# Mutating a nanobody against a Rhodoplanes lysozyme inhibitor domain

The target was a C-type lysozyme inhibitor domain-containing protein from Rhodoplanes elegans, or possibly one domain of it. Its site lay mostly on beta strands and mixed hydrophobic and polar side chains, with contributions from adjoining loops.

Target sequence: MYITASAIVISLVVAAGAQEGQRLSCTGAMIEPTALAKTPQTIQVTVKSGNVSVDAGGKTTDARVVSNNTIQLKFEAGDLVGEYFHYTGQLFIIYPSGHLAQMTCSKK

Starting nanobody: EVQLQASGGGLVQAGGSLRLSCAASRSLDGIIRTGWYRQAPGKQRELVASIFFNGRTYYPDSVKGRFAISRDNAENTVYLQMNSLKPEDTAVYYCNTWDLDLRSFWGQGTQVTVSS

Computed backbone of the complex, before any changes:
């Protein structure tokens, strides 16, 4: 990897949260409710019209955006809640079953 | 590294209540989930309550409505309030944390005995 002058340029775009159409490609683990086991997981998150679409394992869940700011994107669908942190690129989804997805995402 | 100390167990009659405490050796910042587990002789260890970093909780059906987990970040302590105790709740109770690096830490157990 390289450290260049272009990498030092500080962007002035810090006022907005996730943009319409923004896609996040996420990889990490699904942690069982018991916390004794975890499995690899991939998740795609797409921001659309005040909602997000969460695609995991071919299943798509639409979730309502609760908060969309420069710190985090929060969303929910019933008892499912998700939080994506812009600075670290981490995504957490807490399922009503007690499962926890812990992911690292890249923007597309 | 996190050291956990579980306490508050004891002997109680059926229908009674106990409050367990899980004190952490350092700040609970960076802890994604804390869970209470129990294990009776000859049985598998089972989860009885979880609390996540955002305050959301989870309970299996066997204890839902009777047990309540809570967290005090100022005291670095997680509590389990156990109400309407039954003889079937008799077990050694353990607490566990899961951190941002996906590392799991266990406390020593505390015995809960519910007499009929």
């Amino acid at each position: 990897m390289y450290i260049t002058a272009s990498a030092i340029v500080i962007s002035l775009v810090v006022a907005a949260g996730a943009q319409e159409g923004q896609r996040l490609s996420c990889t990490g683990a699904m942690i069982e409710p018991t916390a004794l086991a975890k499995t690899p997981q991939t998740i795609q998150v797409t921001v659309k019209s005040g909602n997000v679409s969460v695609d995991a394992g071919g299943k798509t869940t639409d979730a309502r955006v609760v908060s969309n700011n420069t710190i985090q994107l929060k969303f929910e669908a019933g008892d499912l809640v998700g939080e994506y942190f812009h600075y670290t690129g981490q995504l957490f989804i807490i399922y009503p079953s007690g499962h926890l997805a812990q992911m690292t995402c890249s923007k597309k | 590294e996190v050291q956990l100390q579980a306490s508050g167990g004891g002997l109680v009659q059926a229908g009674g209540s106990l409050r367990l405490s899980c004190a952490a050796s350092r700040s609970l910042d960076g802890i994604i989930r804390t869970g209470w587990y129990r294990q009776a002789p000859g049985k598998q260890r089972e989860l009885v309550a979880s609390i996540f970093f955002n305050g959301r909780t989870y309970y299996p059906d066997s204890v839902k409505g009777r047990f309540a987990i809570s967290r005090d970040n100022a005291e670095n302590t997680v509590y389990l309030q156990m109400n309407s105790l039954k003889p079937e709740d008799t077990a050694v109770y353990y607490c566990n944390t899961w951190d941002l690096d996906l590392r799991s830490f266990w406390g020593q157990g505390t015995q809960v005995t519910v007499s009929s």

All structures and outcomes here came from computational prediction, with nothing measured in an assay. Each mutant was made from, and compared with, the working design, meaning the best so far. Numbering is sequential along each chain, and residues belong to the nanobody unless marked as the target's.

## F52A and D99T

F52 in CDR2 rested on target I94 and L100, while D99 in CDR3 grazed target Q102. Predicted affinity was far lower, and no reliable pose emerged. Losing the ring probably left hydrophobic surface uncovered, though D99T may have contributed.

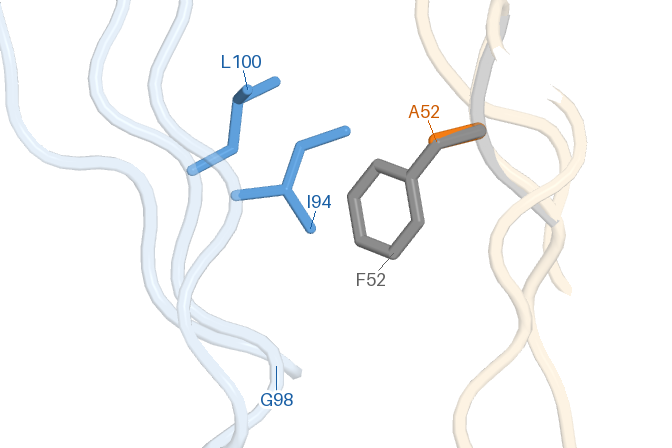
F52A overlaid on the earlier pose, with the old side chain gray, the new one orange and target I94, G98 and L100 blue. In every panel, a dashed line is a polar contact in that particular model; the discussion ignores those that don't recur across predictions.

## N54Y, N96L and D99V

All three positions made only marginal contact: N54 with target V81, E83 and I94, N96 with target A35, and D99 with target Q102. The modelled interface deteriorated sharply, leaving no dependable pose. These small polar residues may have supported the loop shapes.

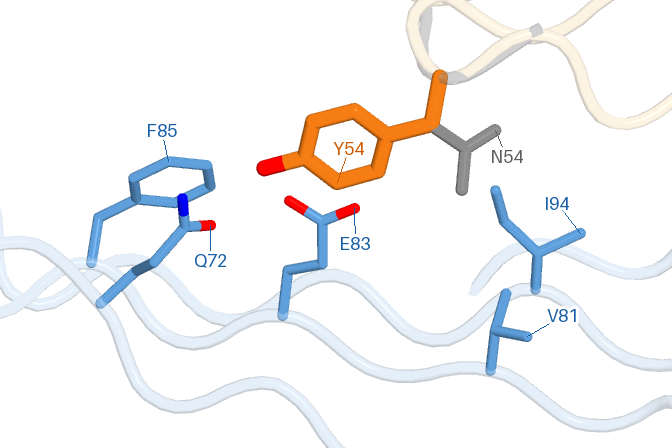
N54Y overlaid on the earlier pose, near target V81, E83 and I94.

## Y58Q, N96Y and D99M

Y58 in CDR2 lay against target S97 and G98, while N96 and D99 skimmed target A35 and Q102, respectively. The combination was predicted to be very harmful. The nanobody could not be placed with confidence, and no single mutation could be blamed.

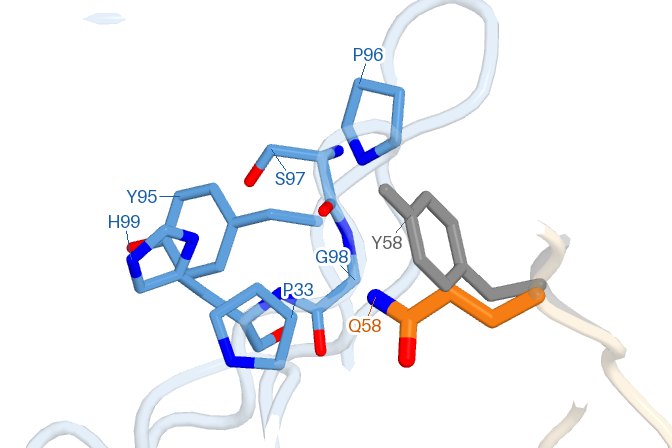
Y58Q superimposed on the earlier pose, beside target S97 and G98.

## F53R and L100H

F53 in CDR2 contacted target E83 and F92. L100 in CDR3 also met target F92, and its backbone hydrogen-bonded to target Q102. Predicted affinity fell steeply, with no trustworthy pose. More polar side chains probably suited that aromatic patch poorly, although this pair could not show which change mattered.

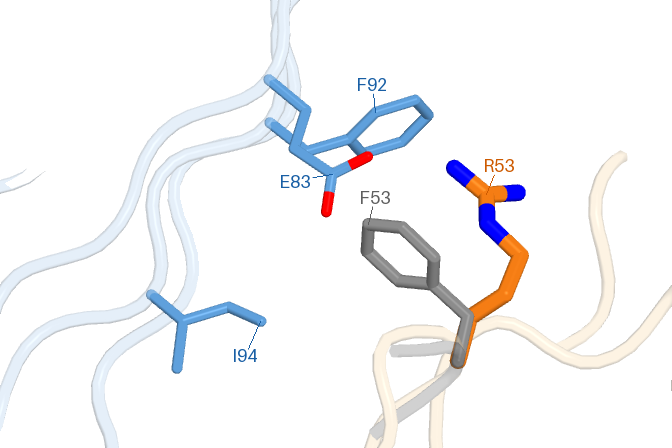
F53R overlaid on the earlier pose, near target E83, F92 and I94.

## F52Y, L100R and L102G

F52 covered target I94 and L100, while the nanobody's L100 and L102 leaned on target F92 and Q102, respectively. The modelled interface improved, and this mutant became the working design.

Y52 kept the ring's contacts and added a hydrogen bond to the backbone of target G98. R100 lay against target F85 and F92, with a backbone hydrogen bond to target Q90, while G102 made little contact. Tyrosine's hydroxyl and arginine's reach across aromatic rings plausibly helped, but neither was tested alone.

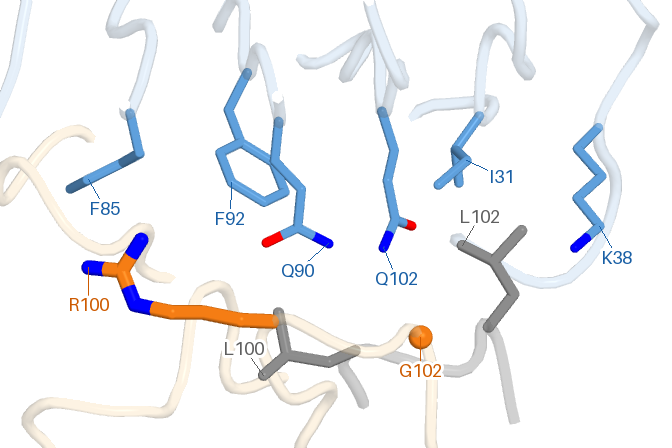
L100R and L102G, with target F85, Q90, F92 and Q102.

## R33K and Y52N

R33 in CDR1 touched target A35, and Y52 engaged target I94, G98 and L100. Predicted affinity was much lower, and the pose was unresolved. Asparagine can hydrogen-bond but presumably could not replace the ring's packing; the effect of lysine remained unknown.

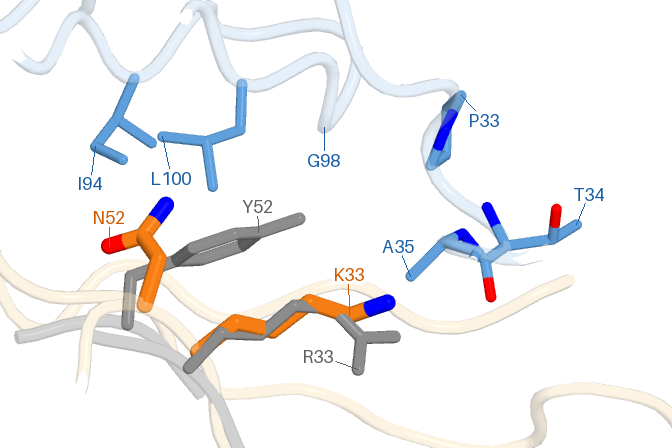
R33K and Y52N overlaid on the earlier pose, near target A35, I94 and L100.

## R33L and D101F

R33 rested on target A35, while D101 in CDR3 brushed target Q90 and Q102. Predicted affinity was far higher, and both mutations were carried forward.

L33 reached target L100 as well as target A35, whereas F101 stayed peripheral. I32, Y52 and F53 gained contacts, although Y58 lost its own. Leucine probably suited this nonpolar patch better than a charged residue did, but replacing the aspartate may also have mattered.

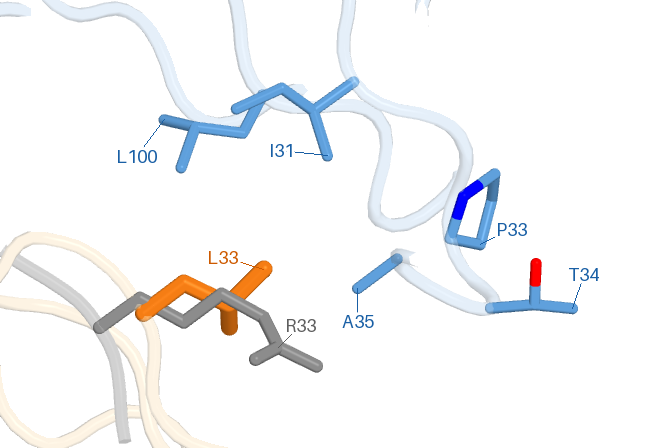
R33L, with target P33, A35 and L100.

## I32L, N54E and R100L

I32 in CDR1 sat against target F92, L100 and Q102, and N54 against target I94. R100 touched target F92 and hydrogen-bonded to target Q90 and Q102. The modelled interface deteriorated greatly.

The new residues kept similar packing, but position 100 lost its side-chain bond to target Q90, and F53 lost contact with target E83. The missing bond, or repulsion between E54 and target E83, could have been responsible.

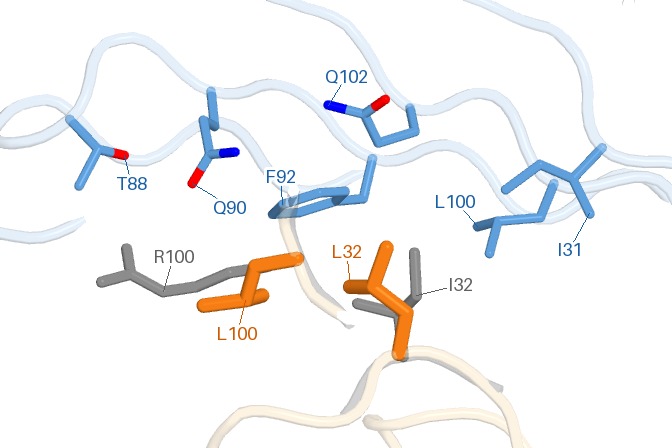
R100L and I32L, with target Q90, F92, L100 and Q102.

## Y52I and R56K

Y52 covered target I94, G98 and L100, while R56 in CDR2 hydrogen-bonded to the backbone of target D79, Y95 and P96. This pair was predicted to be severely harmful and gave no credible pose. Isoleucine lacks the ring and hydroxyl, and lysine probably could not reproduce arginine's spread of hydrogen bonds.

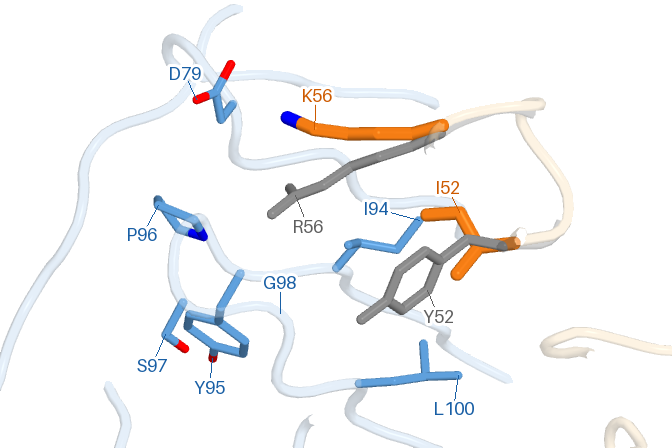
R56K and Y52I superimposed on the earlier pose, near target D79, I94 and G98.

## I32L, Y52I and N54G

I32 contacted target F92, L100 and Q102, while Y52 and N54 shared target I94. Predicted affinity dropped heavily, and placement was uncertain. Removing the ring at 52 had again coincided with losing the pose, suggesting a common cause despite the accompanying mutations.

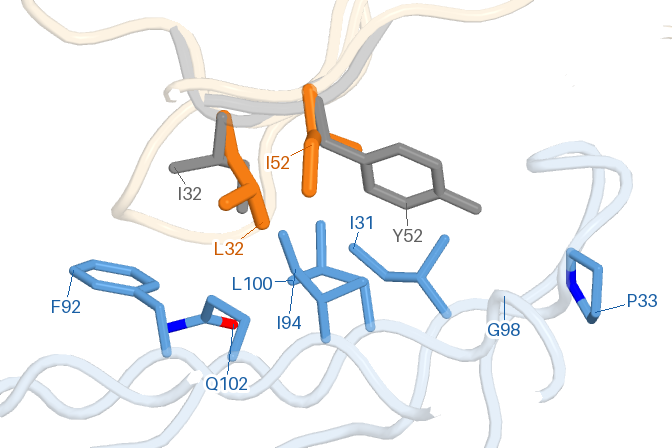
I32L and Y52I overlaid on the earlier pose, near target F92, I94 and L100.

## F53V and R100T

F53 spanned target E83, F92, I94 and L100, and R100 engaged target Q90, F92 and Q102. The result was a much poorer modelled interface. V53 made no consistent contact, and T100 retained only a backbone bond to target Q102. Both side chains were probably too short to cover target F92 well.

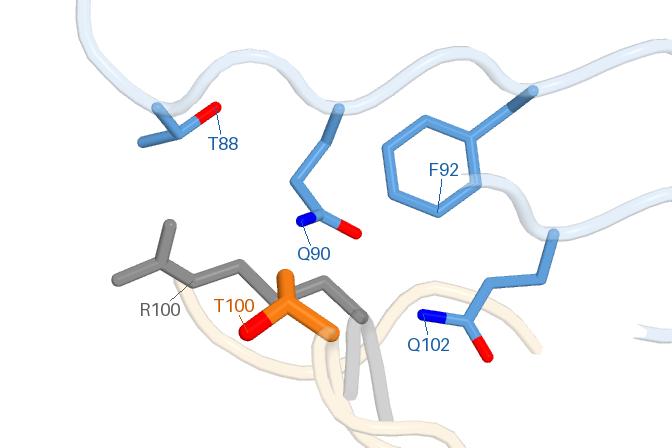
R100T, with target Q90, F92 and Q102.

## F53I and W98F

F53 lay across the target's hydrophobic strands. W98 in CDR3 touched target I31, A35 and K38 and hydrogen-bonded to the backbone of target A35. Predicted affinity was far lower, without a reliable pose. Smaller side chains likely weakened packing, and phenylalanine also lacks tryptophan's hydrogen-bond donor.

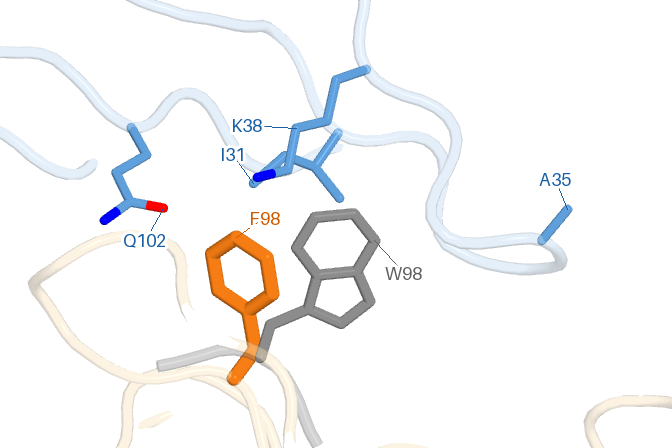
W98F overlaid on the earlier pose, near target I31, A35 and K38.

## Y58R and F101W

Y58 no longer held a stable contact, and F101 only grazed target Q90 and Q102. Predicted affinity was higher, so both mutations joined the working design.

R58 hydrogen-bonded to the backbone of target P96 and S97 and rested on target G98, while R56 gave up its bonds to target Y95 and P96. Arginine's long reach and multiple donors plausibly suited this loop's carbonyls. W101 stayed peripheral, though a contribution could not be excluded.

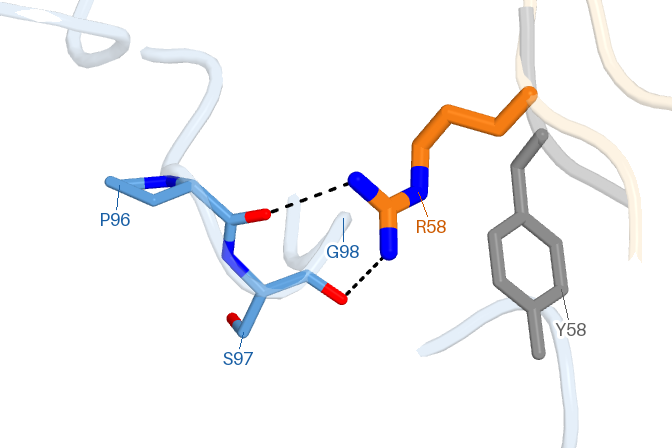
Y58R, with target P96, S97 and G98.

## F53V and N54H

F53 touched target E83, F92, I94 and L100, while N54 skimmed target V81, E83 and I94. The modelled interface deteriorated. V53 kept only target F92, and H54 settled against target V81 and I94. Histidine's added packing apparently did not make up for the lost phenyl ring.

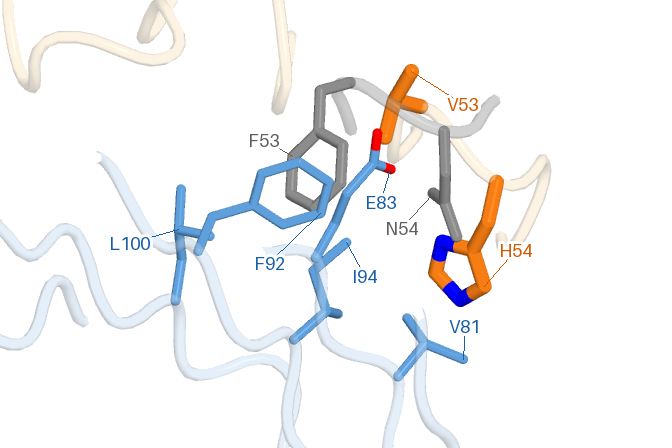
F53V and N54H, with target V81, F92 and I94.

## N54E and R56D

N54 lay loosely beside target V81, E83 and I94, while R56 touched target I94 and bonded to the backbone of target D79. These mutations were predicted to be highly harmful. E54 met target V81, but D56 had no lasting contact, and R58 lost part of its hold. Target D79 and E83 probably repelled the added negative charges.

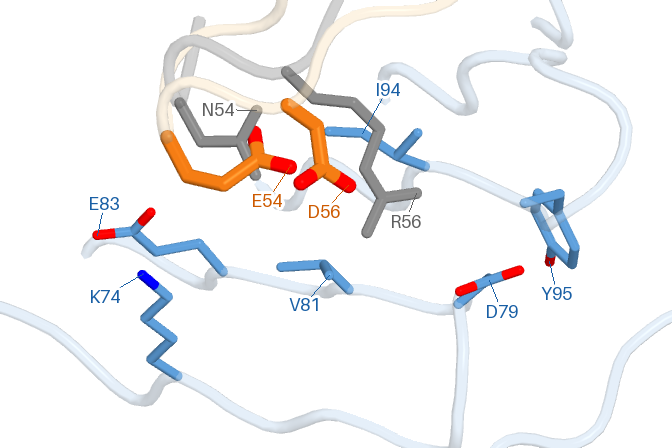
R56D and N54E, with target D79, V81 and E83.

## N54Y and W101Y

N54 brushed target V81, E83 and I94, as W101 did target Q90 and Q102. Predicted affinity was lower. Y54 contacted target K74, V81 and E83, hydrogen-bonding to the last, while F53 lost touch with target E83 and Y101 remained marginal. The contacts did not readily explain the decline.

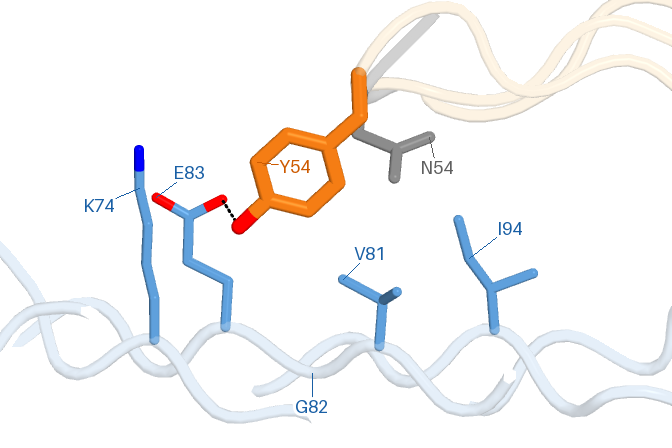
N54Y, with target K74, V81 and E83.

## L33I and R58Y

L33 touched target P33 and L100, and R58 bonded to the backbone of target P96 and S97. The modelled interface deteriorated substantially. I33 kept only target L100, while Y58 lay on target P33 and G98 without those hydrogen bonds. Their loss, isoleucine's different branching, or both could account for the drop.

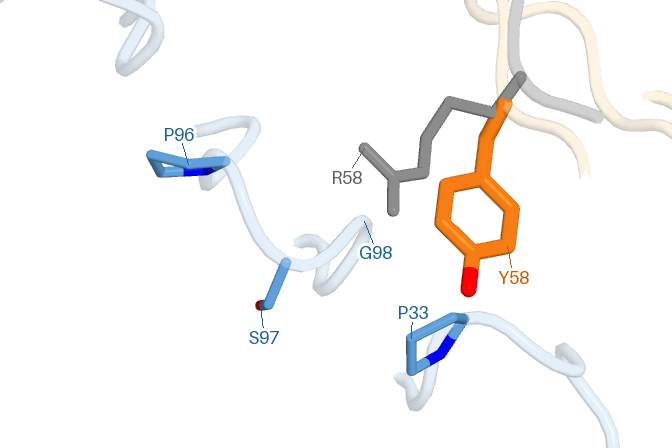
R58Y, with target P33, P96, S97 and G98.

## R33L, F52Y, Y58R, L100R, D101W and L102G together

The best design carried these six mutations. Its interface was confidently modelled, and its predicted affinity was far higher than the starting nanobody's.

Final nanobody: EVQLQASGGGLVQAGGSLRLSCAASRSLDGIILTGWYRQAPGKQRELVASIYFNGRTRYPDSVKGRFAISRDNAENTVYLQMNSLKPEDTAVYYCNTWDRWGRSFWGQGTQVTVSS

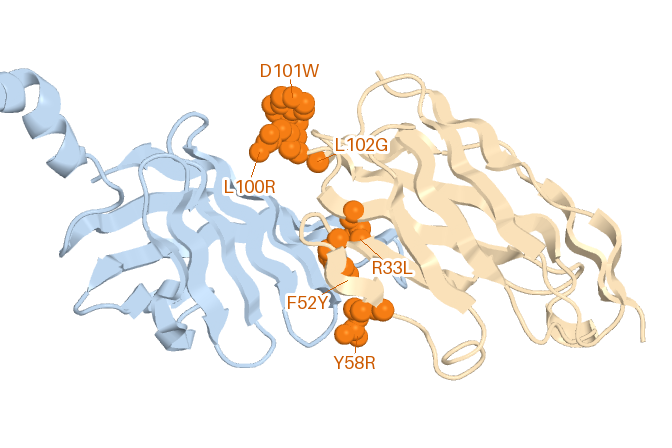
The final complex, with the target pale blue, the nanobody pale orange and the side chains changed from the start as orange spheres.

## What the target wanted

The predictions favored covering target F92, I94 and L100 with aromatic rings at 52 and 53 and aliphatic side chains at 32 and 33. Tyrosine at 52 also supplied a bond to the target's backbone. Arginines at 56, 58 and 100 combined packing with hydrogen bonds to target D79, P96, S97 and Q90. W98 covered target I31 and K38, while framework residues Y37, L47 and W106 met the stretch from target P33 to L36.

The predictions disfavored removing either ring at 52 or 53, shortening the arginines and placing acidic residues near target D79 and E83. No mutant that replaced N54 improved the modelled interface, even when it added contacts. Because mutations always came in groups, each of these preferences remained an inference.